The target is a bacterial CoA-binding protein.

Target sequence: MFISPSDSDIKNLLSTAKTIAIVGLSPRTERPSNGVARYLIEAGYRIIPVNPGQSEILSLKCYADLSEVGEKVDIVNVFRRAEDTPGIVEMAAAYNAPAVWLQQGIISQKSAEIAHRTGMFFIMDRCIKIEHQRLAIGITKSS

Starting nanobody binder, numbered sequentially along the chain: DVQLQASGGGSVQAGGSLRLSCVASQNISDFDRLGWYRQVPGSQRERVALIFYGIIAYAGSVEGRFTISRDNAKNSIYLQMNNLKPEDSAVYYCRAVNDRSYWGQGTQVTVSS

Predicted structure:
């Protein structure tokens, strides 16, 4: 049974991660994945687009799949239909990624089982932008 | 170049415990990720435990039984393995990652039923 991570664990992940690969990042500015990517770039993350049909997105080199990236990735953030995510999570595990994050509206128990078996930190059905804002990442409370 | 020296393997009966150690040739605080992997002959290496950015993750097959830890003063990474099962038998490798990935030479763990 999948149990969502605590706010403390999510805050720790978002406060310390540096590089996020976004699988299914769209070049179209009206698509949610594009807006999320722009937010994360502005927040200071290094973004690596992964989308087979594109060579460049947001002025960043885009890779056909995760295996071609060639550098370490802290979070694999996924914008794909739930039925397509188990294969992506298997690829993230083979890439030795420490964390996989399925976006809001994407629920896959099979993906959760793969992540658990392979020892990856796993989040699903959450928007990484909304969580980053909600948890006030990089904002210190006034005392 | 970074050297990782793994030790602590051995033979135990099911239900037993072992503690693996991995000593690094430089400060382990220089690495973003520290982990333990295992490999059974004929299979790919699988990650069993990872420390990254203050988060610890375990493979489900070992969660609750294995504990990864570090001692920066000794430049050491540990894997405490409790309630061992025959399926835990493998060569265990430590790994450290910064801009590059470094592997220890492995230490054999054999669990008999």
């Amino acid at each position: 049974m999948f149990i969502s991570p605590s706010d403390s664990d999510i805050k720790n992940l978002l406060s310390t991660a540096k590089t996020i690969a976004i699988v299914g990042l769209s070049p179209r500015t009206e698509r949610p994945s594009n807006g999320v990517a722009r937010y994360l770039i502005e927040a200071g993350y290094r973004i690596i687009p992964v989308n087979p049909g594109q060579s460049e997105i947001l002025s960043l080199k885009c890779y056909a799949d995760l295996s071609e990236v060639g550098e370490k990735v802290d979070i694999v953030n996924v914008f794909r239909r739930a039925e397509d995510t188990p294969g992506i999570v298997e690829m993230a595990a083979a890439y030795n990624a420490p964390a996989v994050w399925l976006q809001q509206g994407i629920i896959s128990q099979k993906s959760a089982e793969i992540a658990h078996r392979t020892g990856m930190f796993f989040i699903m059905d959450r928007c990484i932008k909304i969580e980053h804002q909600r948890l006030a990442i990089g904002i210190t409370k006034s005392s | 170049d970074v050297q990782l020296q793994a030790s602590g393997g051995g033979s135990v009966q099911a239900g037993g415990s072992l503690r693996l150690s991995c000593v690094a040739s430089q400060n382990i605080s220089d690495f973003d990720r520290l982990g333990w992997y295992r490999q059974v002959p004929g299979s790919q290496r699988e990650r069993v435990a990872l420390i990254f950015y203050g988060i610890i993750a375990y493979a489900g097959s070992v969660e609750g039984r294995f504990t990864i830890s570090r001692d920066n003063a000794k430049n050491s990474i540990y894997l405490q393995m409790n309630n061992l099962k025959p399926e835990d038998s493998a060569v265990y490798y430590c790994r450290a990652v910064n801009d590059r990935s470094y592997w220890g030479q492995g230490t054999q763990v054999t669990v008999s039923s």

The structures and the effects of substitutions were all determined by computation, and none by experiment.

## Variant 1: I55L and N98D

With I55L in CDR2 and N98D in CDR3, the binder was predicted to bind better than the starting design. I55 had packed against target L13 and F121; leucine, which branches farther from the backbone, kept both and also reached D9 and N12 on the same helix as L13. Binder N98 had only grazed target K72, whereas D98 formed a backbone hydrogen bond with it. Binder R33 also gained a hydrogen bond to the target's N96 backbone. Neither substitution could be credited alone, and both were carried forward as the parent sequence.

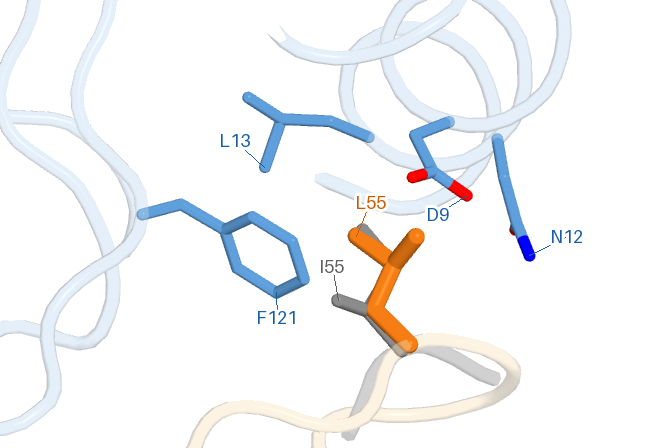
I55L beside target D9, N12, L13 and F121, with the old side chain in gray, the new one in orange and target residues in blue. The close-ups each come from a single predicted structure, whose polar contacts are dashed; the description keeps to bonds found in a majority of the models.

## Variant 2: L55F

There was reason to expect that L55F made binding much weaker. Phenylalanine still met target D9, N12 and F121 but lost L13. A flat, rigid ring probably could not settle against this surface as leucine did, even though both are hydrophobic.

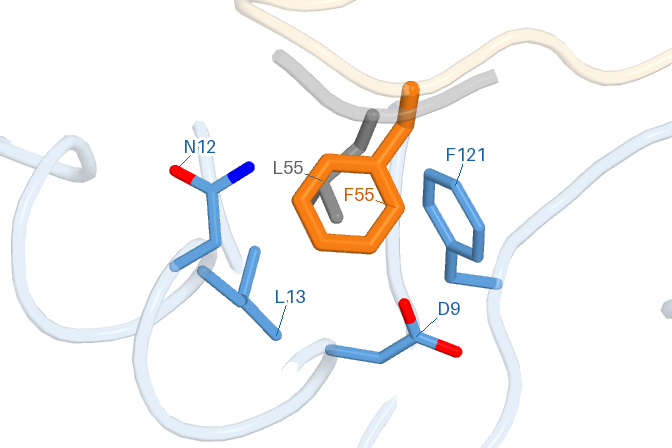
L55F with target D9, N12, L13 and F121.

## Variant 3: F52Y and A57E

Between the parent sequence and the variant with F52Y and A57E in CDR2, the better predicted binder was by far the parent. Binder F52 had rested on target L13, D74 and P98, and binder A57 on F121. The variant could not be placed reliably on the target. A new hydroxyl or a new charge may have been costly on this largely nonpolar surface, but their effects were not separated.

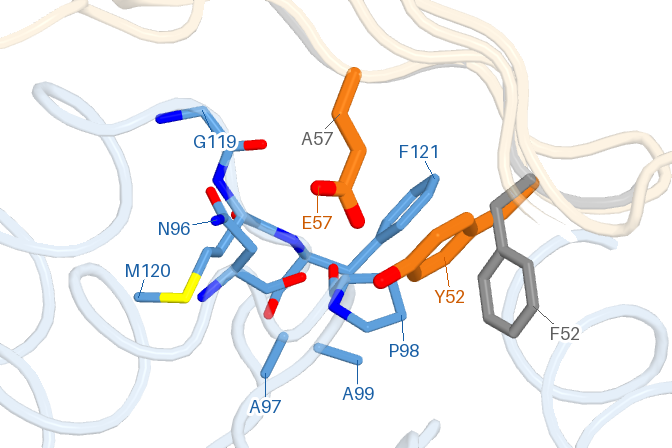
F52Y and A57E laid onto the parent's pose, near target P98, A99, G119, M120 and F121.

## Variant 4: A59W

The binder bearing A59W in CDR2 was predicted to stick far less well than the parent sequence. A59 had lain just within reach of target H116, R117 and G119, where a helix ends in a loop. With tryptophan, no dependable complex emerged. Sparse contact evidently need not mean room for a large ring.

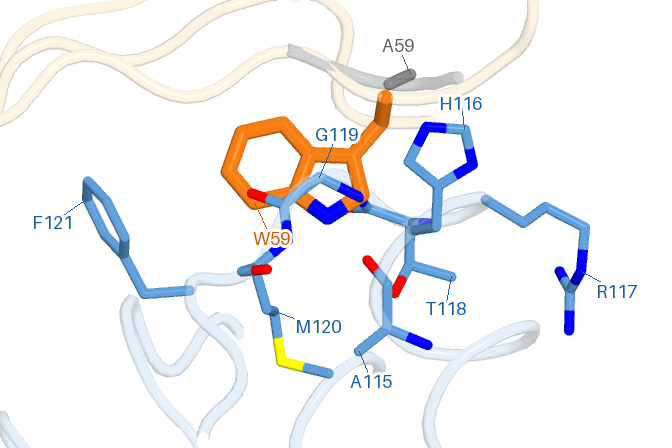
A59W laid onto the parent's pose, near target H116, R117, T118 and G119.

## Variant 5: A59Y

When A59Y was made, predicted binding was again much worse. Tyrosine is smaller than tryptophan and offers a hydroxyl, yet the light contact of binder A59 once more gave way to an uncertain binding mode. Crowding against the end of the target helix would account for both results.

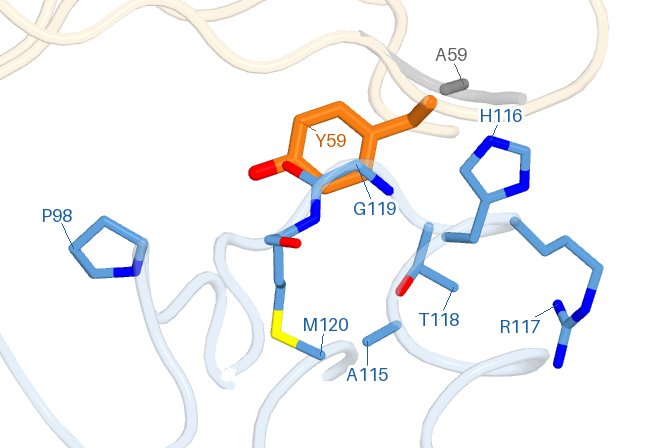
A59Y laid onto the parent's pose, near target H116, R117, T118 and G119.

## Variant 6: F52H and L55M

Together, F52H and L55M were expected to weaken binding greatly. Binder F52 and L55 had both packed on target L13, and their replacements gave no trustworthy arrangement. Histidine is more polar than phenylalanine and methionine more flexible than leucine, so either could have loosened this hydrophobic cluster.

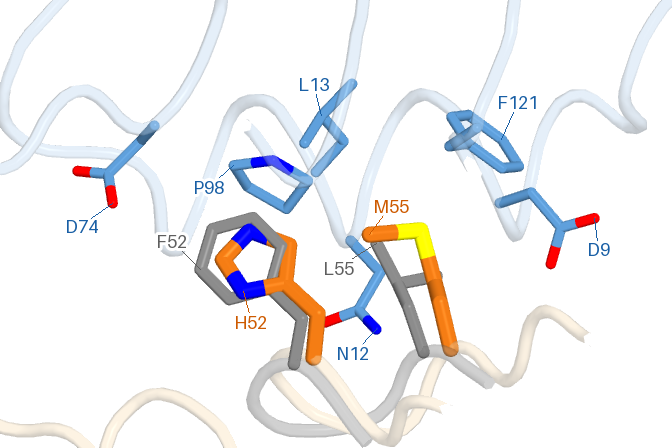
F52H and L55M with target D9, N12, L13, D74, P98 and F121.

## Variant 7: D32E and R33K

Of the parent sequence and the variant with D32E and R33K in CDR1, the parent was computed to bind much better. Binder D32 had formed a salt bridge with target K72. Binder R33 had packed on K72 and P98, hydrogen-bonded to the V73 and N96 backbones, and paired with D74. The variant preserved both charges but had no convincing pose, suggesting that side-chain length or shape mattered at one or both positions.

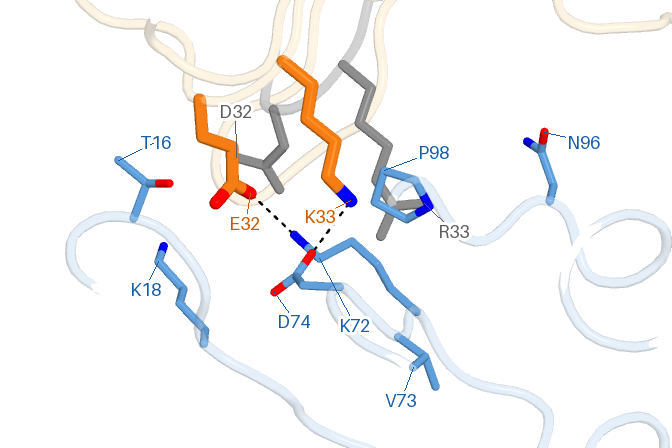
D32E and R33K with target K72, V73, D74, N96 and P98.

## Variant 8: R33Q and F52I

Bearing R33Q and F52I, the binder was predicted to hold the target far more weakly than the parent sequence did. Binder R33 and F52 had each contacted target D74 and P98, and without them its position was unresolved. Both replacements are smaller and might have left that patch poorly covered, though the loss could not be assigned to either.

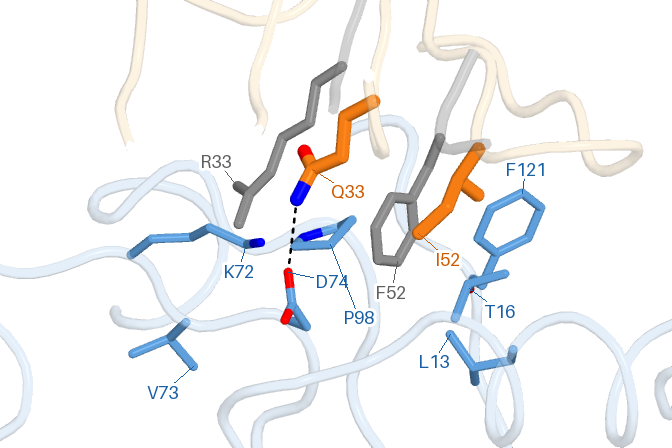
R33Q and F52I with target L13, K72, V73, D74, P98 and F121.

## Variant 9: L55Y

Once L55Y was introduced, the binder was predicted to bind much worse. Leucine had fitted against target D9, N12, L13 and F121, while tyrosine yielded no reliable complex. Taken with L55F, this suggested that an aromatic ring was the wrong shape for the site.

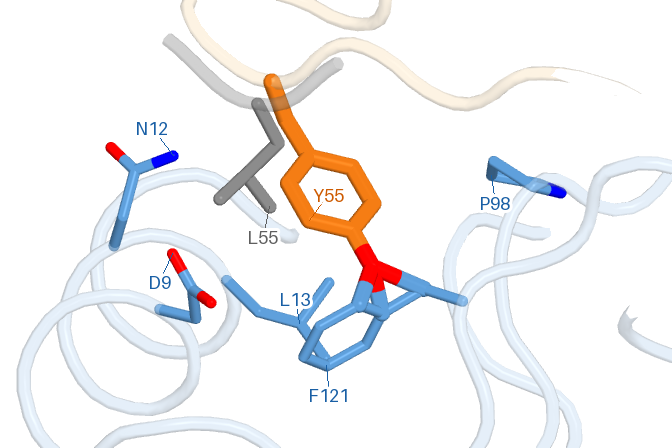
L55Y with target D9, N12, L13, P98 and F121.

## Variant 10: A57V

The modelling gave reason to expect stronger binding with A57V. Alanine had packed on target F121, whereas valine lay against G119 and M120, in the loop leading into that strand. Binder L55 lost its own F121 contact, but the modest gain in nonpolar surface at position 57 apparently outweighed this. A57V joined the parent sequence.

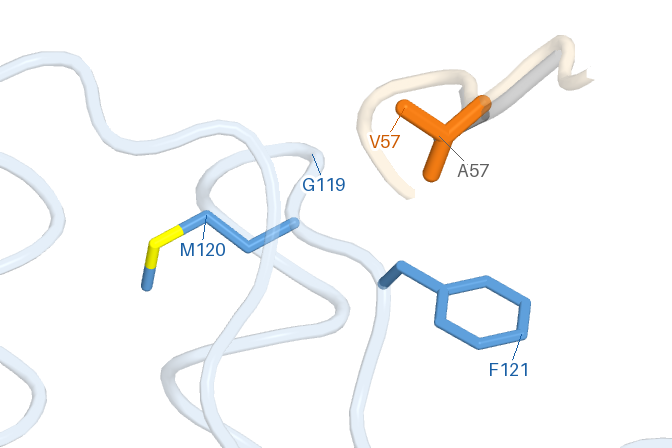
A57V with target G119, M120 and F121.

## Variant 11: D98W

Compared with the D98W variant, the parent sequence was the better predicted binder. Both residues at binder position 98 made a backbone hydrogen bond with target K72, so the contacts did not explain the difference. Losing a negative charge near that lysine was one possible cause.

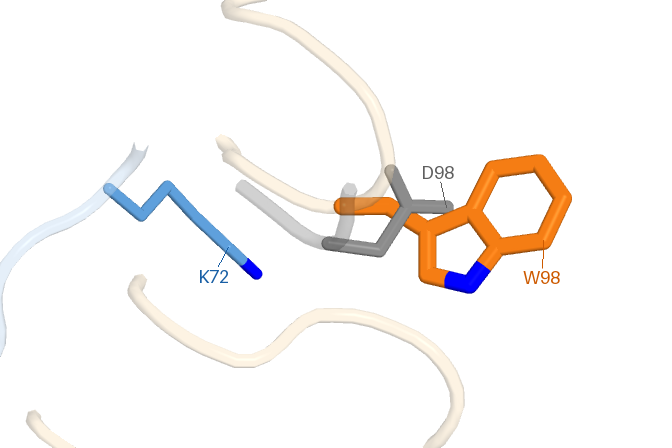
D98W with target K72.

## Variant 12: F52G and R95M

The binder carrying F52G and R95M was expected to stick far worse than the parent sequence, and it could not be positioned with confidence. Glycine removed the ring that had covered target L13, D74 and P98, while binder R95 in CDR3 had only brushed target N96. The missing ring seemed the likelier cause, but the pair did not isolate it.

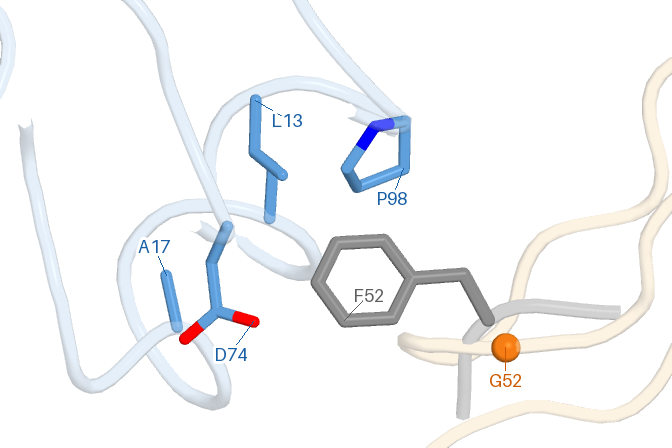
F52G with target L13, A17, D74 and P98.

## Variant 13: F52M

When F52M was made alone, predicted binding became much worse. Methionine kept the contact with target P98 but lost L13 and D74, and the return of binder L55 to target F121 did not compensate. Hydrophobicity alone therefore seemed insufficient at position 52, where the broad phenyl ring spanned more of the surface.

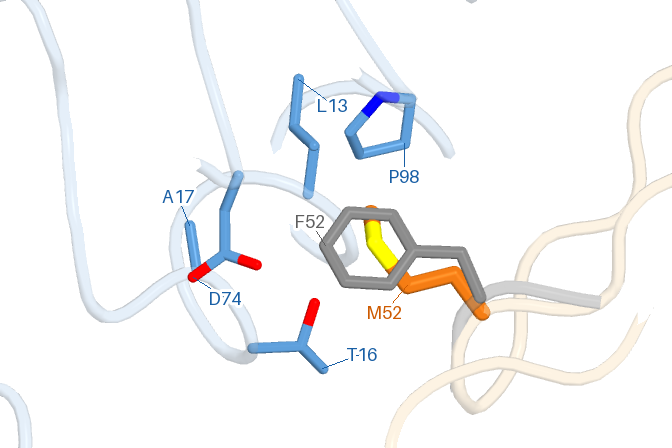
F52M with target L13, T16, A17, D74 and P98.

## Variant 14: D32K

D32K could be expected to make binding far weaker. It replaced the binder's salt-bridge partner for target K72 with another positive charge, and no credible pose remained. Turning attraction into repulsion was the simplest explanation.

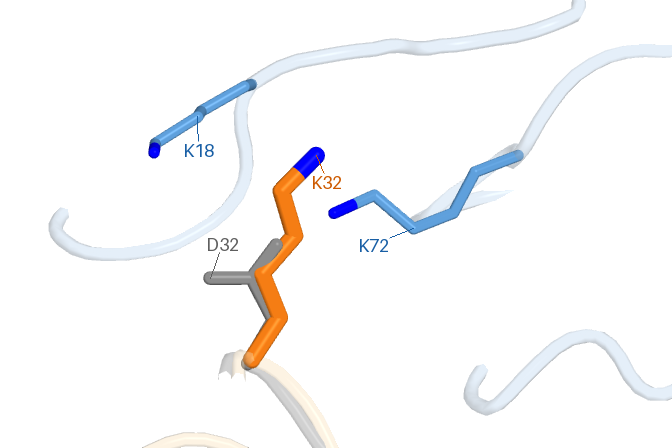
D32K laid onto the parent's pose, near target K18 and K72.

## Variant 15: Y53Q and Y58G

Of the parent sequence and the variant with Y53Q and Y58G in CDR2, the prediction favored the parent. Binder Q53 packed on target T16 as tyrosine had, and G58, like Y58, scarcely met target H116 and G119. Elsewhere, binder V57 gained target F121, but binder D32 came close to the like charge of target D74. That repulsion may have contributed, as the substituted positions' own contacts explained little.

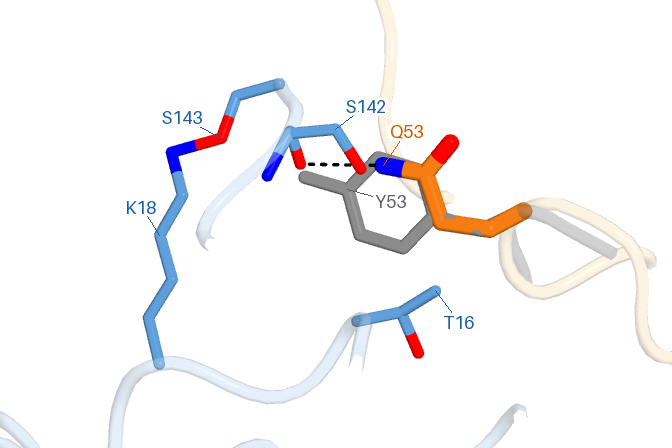
Y53Q with target T16, K18, S142 and S143.

## Variant 16: R33Y

The binder bearing R33Y was predicted to stick far better than the parent sequence. Like arginine, tyrosine packed on target K72 and P98 and hydrogen-bonded to the V73 backbone. It exchanged the D74 salt bridge for a hydrogen bond and gave up the bond to N96.

Neighboring contacts shifted too. Binder D32 now packed on target K72, framework R47 on G119, and F52 on A99 rather than D74, while binder D98 lost its backbone bond to K72. A rigid ring with a polar tip may have suited this partly nonpolar patch better than a flexible, charged chain that is costly to bury. R33Y was carried into the parent sequence.

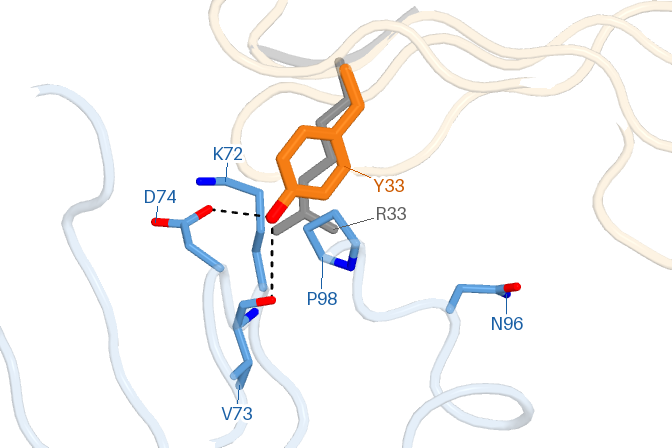
R33Y with target K72, V73, D74, N96 and P98.

## Variant 17: Y53Q and A59L

With Y53Q and A59L, the binder was computed to bind much worse. In the new parent sequence, binder Y53 had packed on target T16, A17 and D74, hydrogen-bonded to K72 and D74, and made a backbone hydrogen bond with N12. Glutamine retained only T16.

Binder L59 reached target T118, and binder G60 gained a backbone bond to R117. However, binder F52 moved from target A99 and F121 toward T16 and D74, and binder R47 stopped packing on G119. Either the loss of the tyrosine or the added bulk at position 59 could have unsettled the interface.

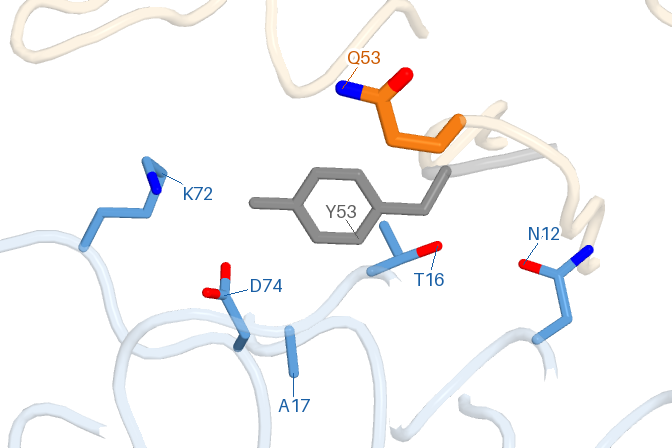
Y53Q with target N12, T16, A17, K72 and D74.

## Variant 18: L55R

There was reason to expect much weaker binding from L55R. Arginine kept leucine's contacts with target D9, N12 and F121 and added a salt bridge to D9, but it lost L13, as phenylalanine had. Binder F52, Y53 and V57 also lost packing on target A99, A17 and M120, respectively. The new ion pair apparently could not repay the disrupted hydrophobic fit.

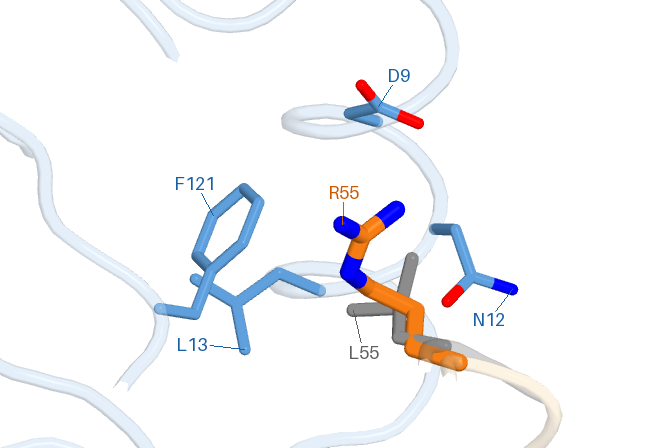
L55R with target D9, N12, L13 and F121.

## The resulting design

The best design was variant 16, which combined R33Y, I55L, A57V and N98D. It had a confidently modelled interface and was predicted to bind far better than the starting nanobody.

Final sequence: DVQLQASGGGSVQAGGSLRLSCVASQNISDFDYLGWYRQVPGSQRERVALIFYGLIVYAGSVEGRFTISRDNAKNSIYLQMNNLKPEDSAVYYCRAVDDRSYWGQGTQVTVSS

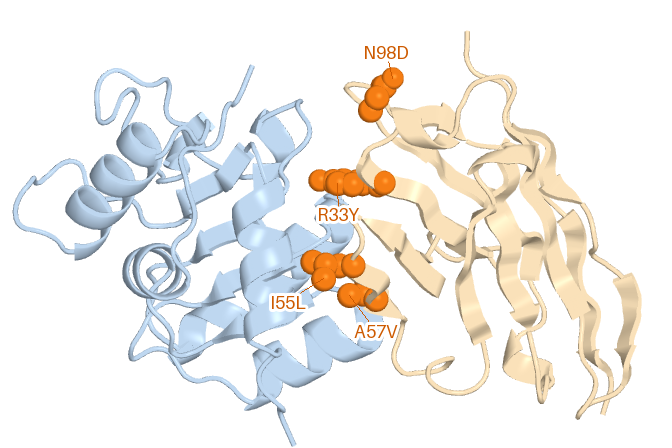
The whole final complex, with the target in pale blue, the binder in pale orange and the side chains that differ from the start as orange spheres.

## What this target wants from a binder

Around target K72, V73, D74 and P98, the predictions favored aspartate at binder position 32 to pair with the lysine, and tyrosine at 33 to combine packing with hydrogen bonds. Binder Y53 linked this region to the helix bearing target N12 and T16, although its replacement was never tested alone. Aspartate was preferred to tryptophan at binder position 98, for less certain reasons.

On the neighboring hydrophobic surface, they favored closely fitted CDR2 side chains: phenylalanine at 52 over target P98, A99 and F121, leucine at 55 reaching L13 and F121, and valine at 57 against G119, M120 and F121. Binder R47, L50, G60 and E63 contacted the target in both the starting and final designs, but were never varied.

The predictions argued against a positive charge at binder position 32, aromatic rings or arginine at 55, and bulky residues at 59. Every variant that replaced F52 also fared much worse. Overall, they favored shape and packing over charge alone: the design that traded a salt bridge for a well-placed ring improved greatly, and the one that gained a salt bridge at the expense of packing fell far behind.